Antibody Fv design against a staphylococcal EIIB domain

The target was the EIIB type-1 domain of the MurNAc-GlcNAc-specific phosphotransferase system EIIBC component from Staphylococcus haemolyticus.

Target sequence: QQLAHHILDAVGGIDNVDNIIHCMTRVRLKINNETQVDYPKLKNIEGVLGVIQDERLQIVVGPGTVNEVSAEMVKLSGVQLGE

Starting Fv: VH: EVQLVQSGAEVKKPGASVKVSCKASGYTSDDEPSHWVRQAPGQGLEWIGGIYPLFGSTFYRRKFQGRVTMTADTSTSTVYMELSSLRSEDTAVYYCARAFDDGWYSAYWGQGTLVTVSS VL: DVQVTQSPSSLSASVGDRVTITCRSSESITDSDGNNYLSWYLHKPGKAPQLLIYEGSTRASGVPDRFSGSGSGTDFTLTISSLQPEDFATYYCQQAYGLPVTFGQGTKVEIK

This is the structural model for those sequences.
Amino acid sequence: QQLAHHILDAVGGIDNVDNIIHCMTRVRLKINNETQVDYPKLKNIEGVLGVIQDERLQIVVGPGTVNEVSAEMVKLSGVQLGE
Amino acid sequence: EVQLVQSGAEVKKPGASVKVSCKASGYTSDDEPSHWVRQAPGQGLEWIGGIYPLFGSTFYRRKFQGRVTMTADTSTSTVYMELSSLRSEDTAVYYCARAFDDGWYSAYWGQGTLVTVSS
Amino acid sequence: DVQVTQSPSSLSASVGDRVTITCRSSESITDSDGNNYLSWYLHKPGKAPQLLIYEGSTRASGVPDRFSGSGSGTDFTLTISSLQPEDFATYYCQQAYGLPVTFGQGTKVEIK
């Protein structure tokens, strides 16, 4: 899915993502190197409703979409769903 | 504790507009969604739409698209729902609601606002 | 759109009875991690609805132990193990797996 590819690219690629979890509307990423995240690019991706930097990088994509996107991101990155 | 306090009851004529407010207090975050649900007399619960206050992103049920506008004022922790071109079937109690996590379920509810549309 | 349908539409019961209400979705609302996007509410006239169960089976804060939720995929159940006088109300299930958010038509639980 193109949304998952765009998110991974904007956050510095698959090597910059330590693990992925999601809730009902958000993908939450543990980022290894914050300086590699392109926040303007990430915020401008069609399908990204908002971005919040916290303990995890939170990417709001909305209900339903989150399930498709998180599954594809796990598939593309090989990163195991975390805790 | 989280509390949602809505504006008072409204009586409107067909074709008018109504704007209902919902002010949050207690532990809430503007990055949590806020949404609106109504119940017409003798009917079940009907979702109208929602908004992410921090982001301004809105989602409306198709039947309300074009008649509903949801906005937020994060400085006052208040969200608004405006419904235009009112009809008698819009008579209902309107509830605002929020989850305690980023979900679209309703953990916290406002007290409800009765909107009566009559000629 | 994901639709949810409750059964029964109404029932009559006595204090102390075990009550079971079902909610069936038009498609699976369980994600690949096993998360269930279903919630249950209690609603009495003149009051705001009250969240009972979220994520299919998790009891909301302050909700008595007699309320439990179970199920996955397309079939979900709310159980009241011993009905109390304050439990006579209308119950709604709700999915939030996808937009629009949809509610079941409601199940009215009446005193026998």

The site comprised the target's H22 to R28 segment, strand residues L49 to I52, the stretch from V60 to A71, and L81. Antibody residues are marked HC (heavy chain) or LC (light chain), unmarked residues are the target's, and numbering is sequential along each chain. All structures were modelled, and every binding outcome is a prediction drawn from them rather than a measurement.

The first candidate was HC T58->A/HC G103->S/LC Y97->H. HC T58 had no steady contact, HC G103 grazed M24, and LC Y97 in CDR-L3 shared a backbone hydrogen bond with G64. Predicted binding improved, and the mutations were kept. LC H97 retained that bond, while HC W104 gained contact with T25 and G62, and LC Y37 with P63. Other contacts were lost, so any benefit may have come from small rearrangements.

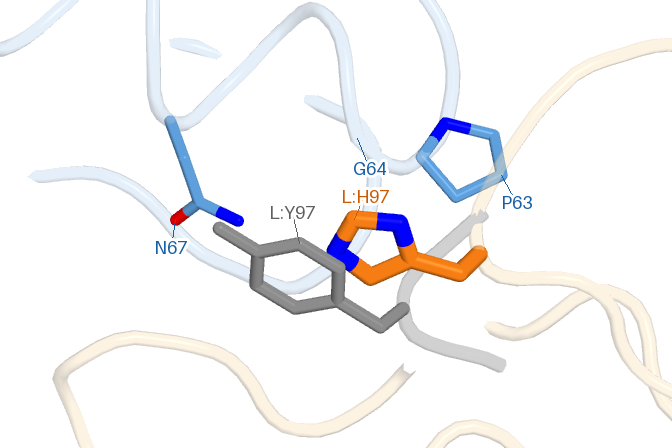
LC Y97->H near P63, G64 and N67, with the old side chain gray, the new one orange and target residues blue. The close-ups each come from a single predicted structure, whose polar contacts are dashed; the description keeps to bonds found in a majority of the models.

Next came HC D102->Y/LC D31->N/LC A96->M. HC D102 in CDR-H3 hydrogen-bonded to T25 and formed a salt bridge with R26, LC D31 rested against N67, and LC A96 brushed P63. The candidate ranked far lower and was dropped. It had no reliable pose, possibly because a bulky, neutral ring had replaced a carboxylate suited to this polar loop.

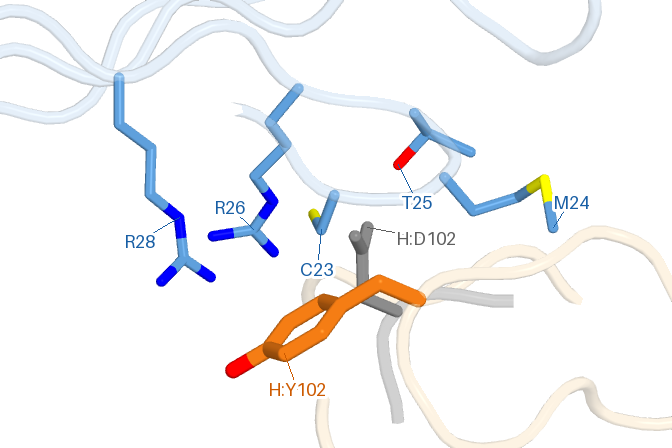
HC D102->Y beside C23, M24, T25, R26 and R28.

HC E32->D/LC D31->K changed a CDR-H1 residue without steady contacts and the CDR-L1 aspartate against N67. It was predicted to bind better and became the best design so far. The pose shifted, leaving LC K31 skimming H22, C23 and N67. HC Y52 gained hydrogen bonds to T25 and R26, perhaps offsetting the loss of salt bridges from HC D31 and HC D102 to R26.

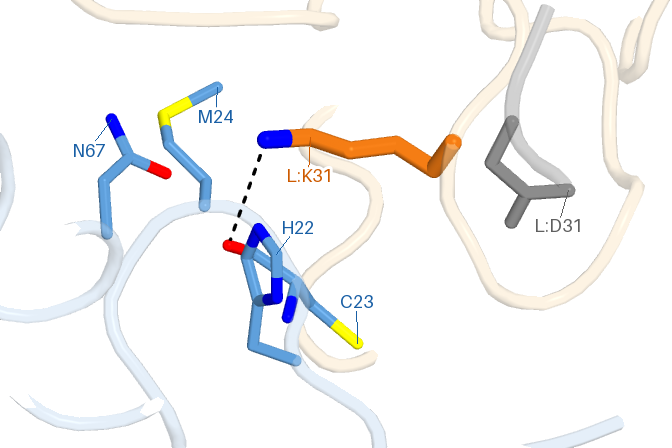
LC D31->K near H22, C23, M24 and N67, with the old binder overlaid on the new pose.

In HC Y52->E/LC K31->L/LC S32->L, the outgoing CDR-H2 tyrosine had bonded to T25 and R26 and touched V60, the lysine had only its glancing contacts, and the serine had met L81. Predicted binding was greatly reduced. HC E52 formed a salt bridge with R26, and the leucines touched H22 and L81, but HC S57 and HC F59 lost interactions with L49. The new charge pair may have been a poor substitute for an aromatic ring.

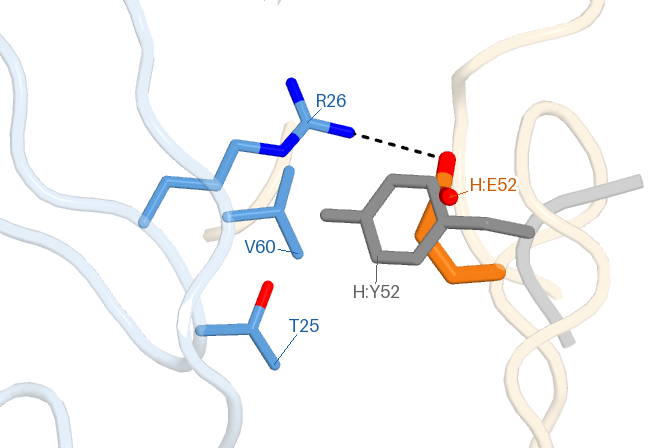
HC Y52->E with T25, R26 and V60.

HC D31->I/HC D102->Y replaced two aspartates. HC D31 touched I52 and bonded to R26 through its own backbone, while HC D102 hydrogen-bonded along the backbone of M24 to R26. The result was expected to be a much weaker binder and could not be placed with confidence. Tyrosine at HC position 102 was again a suspect, though it was never tested alone.

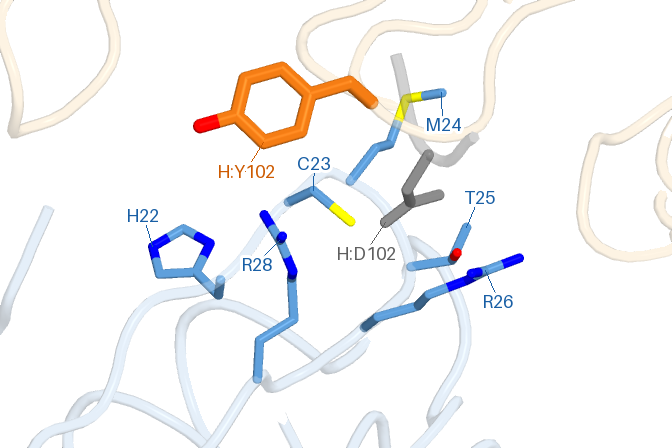
HC D102->Y among H22, C23, M24, T25, R26 and R28.

HC D31->W/HC F59->L altered the same CDR-H1 aspartate and a CDR-H2 ring lying against T25, L49, G62 and P63. The pair was predicted to be very harmful. No dependable pose emerged, so crowding by tryptophan and lost ring contact remained guesses.

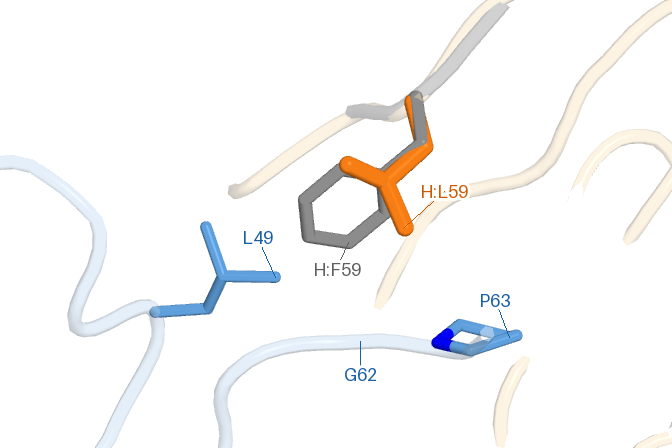
HC F59->L near L49, G62 and P63, with the old binder overlaid on the new pose.

HC A107->F/LC P100->S involved CDR-H3 and CDR-L3 residues with no steady target contact. This candidate ranked higher and was carried forward. Neither new residue engaged the target, but the pose moved. HC D31 regained its R26 salt bridge, HC L54 met I52, and HC Y52 exchanged its hydrogen bonds for contact with L49. An indirect effect on loop shape seemed plausible.

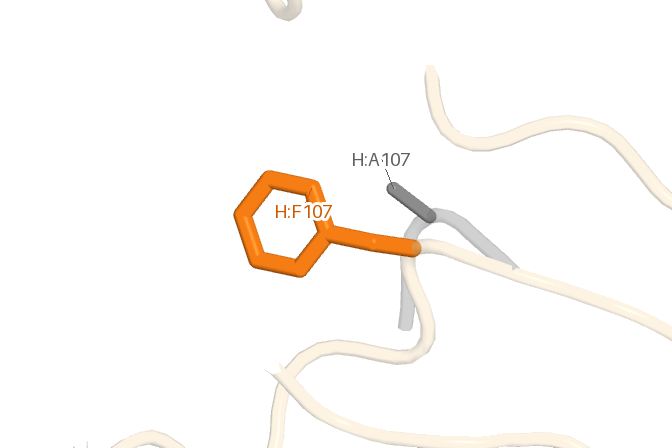
HC A107->F, with the old binder overlaid on the new pose and no target residue close enough to draw.

Before HC T28->I/LC K31->D/LC D33->N, HC T28 had no steady contact, LC K31 lay against G64 and N67, and LC D33 hydrogen-bonded to H22 and N67. Predicted binding was essentially unchanged, and the mutations were not kept. LC D31 gained a hydrogen bond to N67 while LC N33 only grazed H22 and N67, which suggested an even trade.

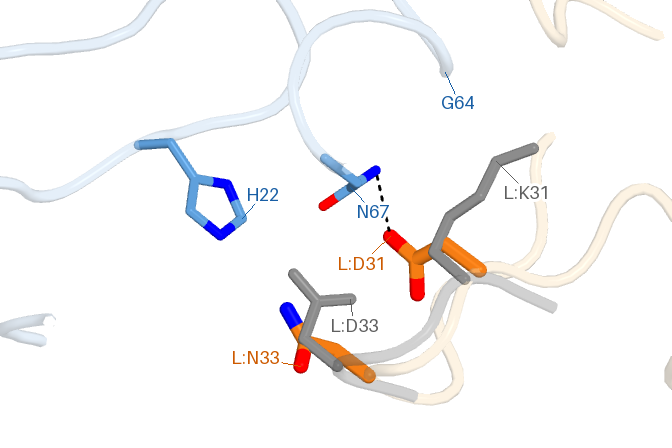
LC K31->D/LC D33->N with H22, G64 and N67.

HC Y105->D/LC D33->Y/LC G98->N replaced a tyrosine touching M24, the aspartate bonded to H22 and N67, and a glycine sharing a backbone hydrogen bond with P63. It was predicted to bind slightly better and became the best design so far. HC D105 made no steady contact, LC N98 kept the backbone bond, and LC Y33 spread across H22, A71 and L81. That broader contact and a new salt bridge from HC D32 to R26 may have narrowly outweighed the losses.

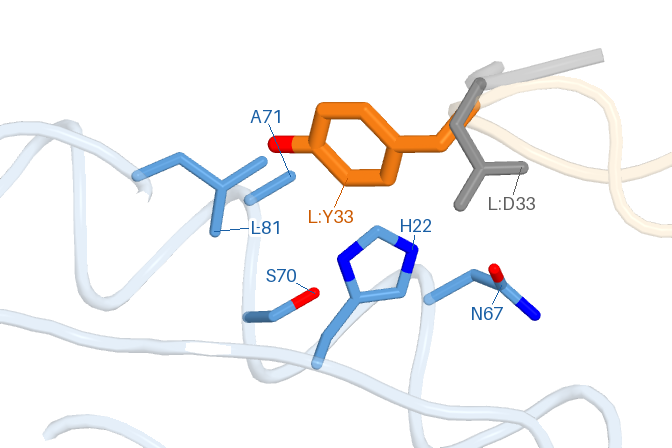
LC D33->Y beside H22, N67, S70, A71 and L81.

LC I29->V/LC Y33->N/LC G56->A changed that tyrosine against H22, A71 and L81, plus two residues lacking steady contacts. The set was predicted to be harmless but was not adopted. LC N33 hydrogen-bonded to H22 and N67, so polar bonds could apparently stand in for the ring here.

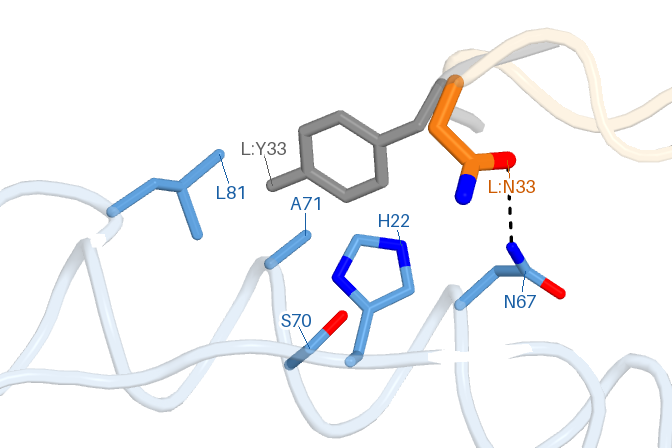
LC Y33->N beside H22, N67, S70, A71 and L81.

HC Y52->L/HC W104->L removed one aromatic ring from L49 and V60 and another from P63. Predicted binding fell sharply, and the pose became uncertain. Leucine is hydrophobic but lacks the flat face that sits well against proline, which may have mattered, although the two mutations could not be separated.

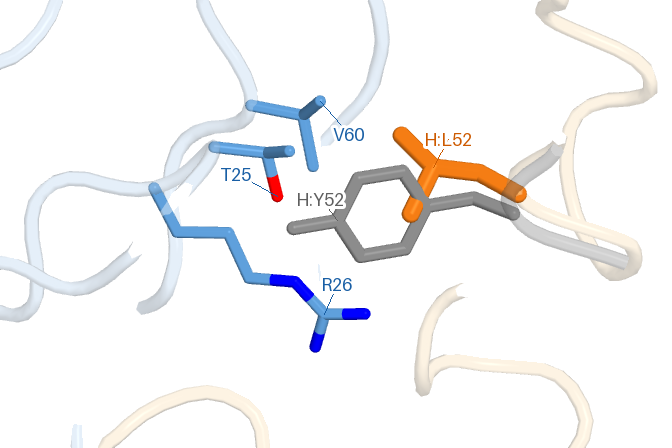
HC Y52->L near T25, R26 and V60, with the old binder overlaid on the new pose.

HC D102->Q/HC S103->T changed the aspartate bonded to M24, T25 and R26, and a serine just reaching T25. The candidate was predicted to bind worse. HC Q102 touched R26 and hydrogen-bonded to R28, but lacked the salt bridge and the bonds to M24 and T25, while HC T103 had no steady contact. As with the tyrosine variants, this pointed to a preference for a short, charged side chain.

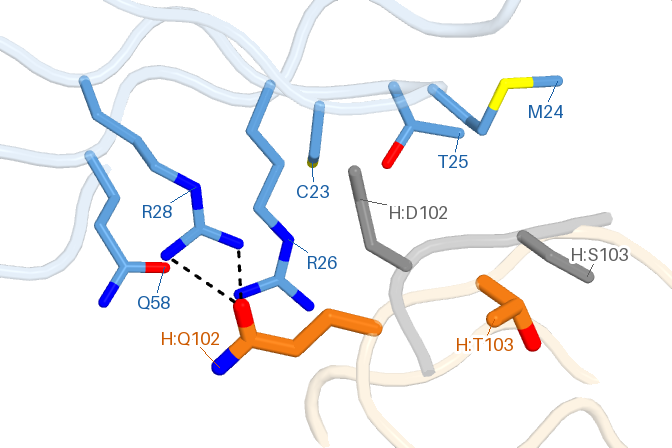
HC D102->Q/HC S103->T with C23, M24, T25, R26, R28 and Q58.

HC Y52->T/LC Y37->T/LC E55->W followed. HC Y52 covered L49 and V60, and LC E55 touched M24. LC Y37 lay against M24, P63 and G64 and hydrogen-bonded to N67 and the M24 backbone. This candidate ranked far lower. No trustworthy pose was found, but threonine was probably too short to replace either tyrosine, and tryptophan may have crowded M24.

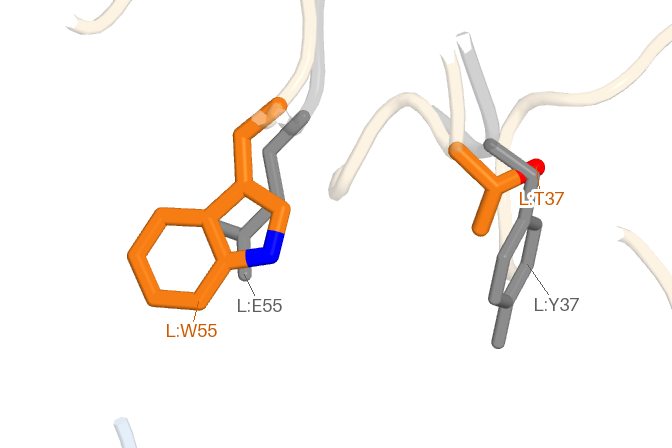
LC Y37->T/LC E55->W, with the old binder overlaid on the new pose and no target residue close enough to draw.

In HC F55->H/HC S57->V/HC S103->E, the original phenylalanine covered L49, G50, I52 and V60, HC S57 bonded to the L49 backbone, and HC S103 grazed T25. A much weaker binder was expected, and its pose was unresolved. Histidine is more polar than phenylalanine and valine has no hydroxyl, so both may have suited this strand surface poorly.

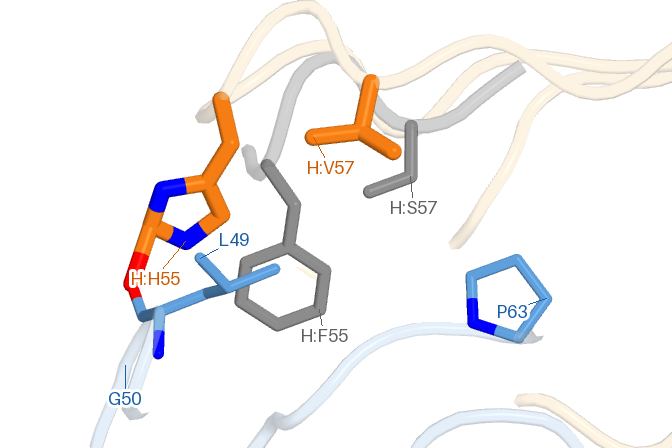
HC F55->H/HC S57->V near L49, G50 and P63, with the old binder overlaid on the new pose.

LC K31->D/LC Y33->N/LC N98->G replaced the lysine against N67, the tyrosine against H22, A71 and L81, and the asparagine whose backbone bonded to P63. It was predicted to bind far worse. LC D31 bonded to N67, LC N33 to H22 and N67, and LC G98 still to P63, so these contacts did not explain the drop. Similar CDR-L1 mutations had appeared tolerated earlier. Losses elsewhere, including the HC D32 salt bridge and the LC Y37 bond to M24, may have contributed.

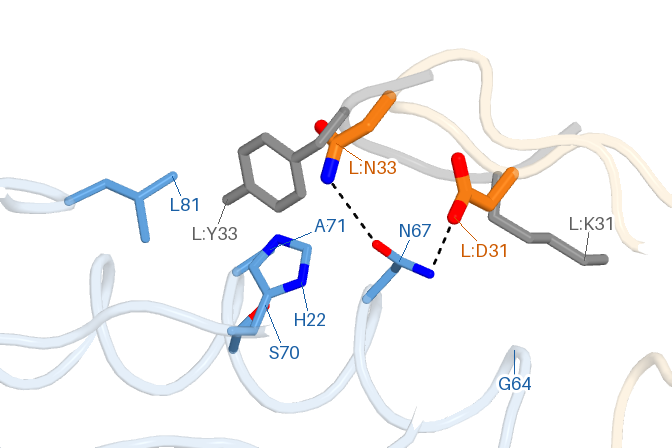
LC K31->D/LC Y33->N with H22, G64, N67, S70, A71 and L81.

HC P33->A/LC K31->D/LC Y33->D changed the same lysine and tyrosine, plus a CDR-H1 proline with no steady contact. Predicted binding was reduced. LC D31 hydrogen-bonded to N67 and LC D33 to H22, but contact with A71 and L81 from that position was gone. HC D32 again lost its R26 salt bridge, a possible shared cause.

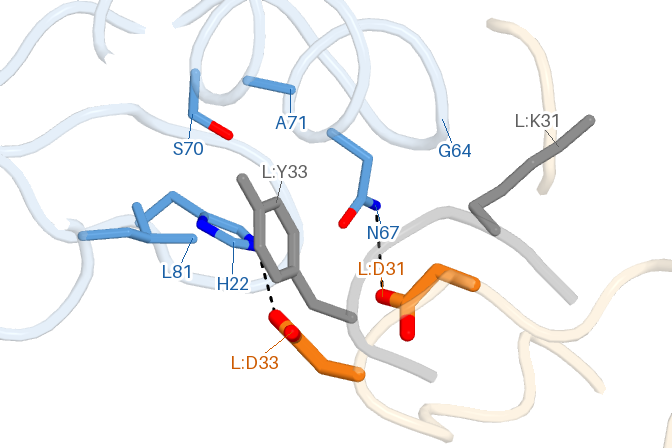
LC K31->D/LC Y33->D with H22, G64, N67, S70, A71 and L81.

The overall best design carried HC E32->D/T58->A/G103->S/Y105->D/A107->F and LC D31->K/D33->Y/Y97->H/G98->N/P100->S. It ranked far higher than the start and had a confidently modelled interface. Its mutations arrived in groups, so none could be credited alone.

Final Fv: VH: EVQLVQSGAEVKKPGASVKVSCKASGYTSDDDPSHWVRQAPGQGLEWIGGIYPLFGSAFYRRKFQGRVTMTADTSTSTVYMELSSLRSEDTAVYYCARAFDDSWDSFYWGQGTLVTVSS VL: DVQVTQSPSSLSASVGDRVTITCRSSESITKSYGNNYLSWYLHKPGKAPQLLIYEGSTRASGVPDRFSGSGSGTDFTLTISSLQPEDFATYYCQQAHNLSVTFGQGTKVEIK

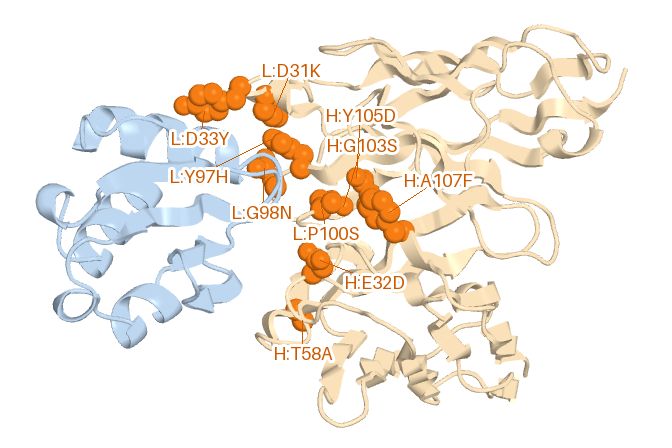
The final complex, with the target pale blue, the binder pale orange and side chains that differ from the start as orange spheres.

The predictions favored short acidic side chains around R26, at HC D31, HC D32 and especially HC D102, which also bonded to the backbone of M24 and T25. They favored aromatic rings on the hydrophobic surfaces: HC Y52 and HC F55 over L49 and V60, HC W104 against P63, and LC Y37 against M24 and P63 with a hydrogen bond to N67. HC S57 and the backbone of LC N98 added hydrogen bonds to the target's main chain. Near H22, LC position 33 accepted tyrosine or, in one setting, asparagine. The changes to avoid, all judged in combinations, were neutral replacements for HC D102, bulky hydrophobic ones for HC D31, smaller or more polar substitutes for those four rings or HC F59, and loss of LC K31 together with LC Y33.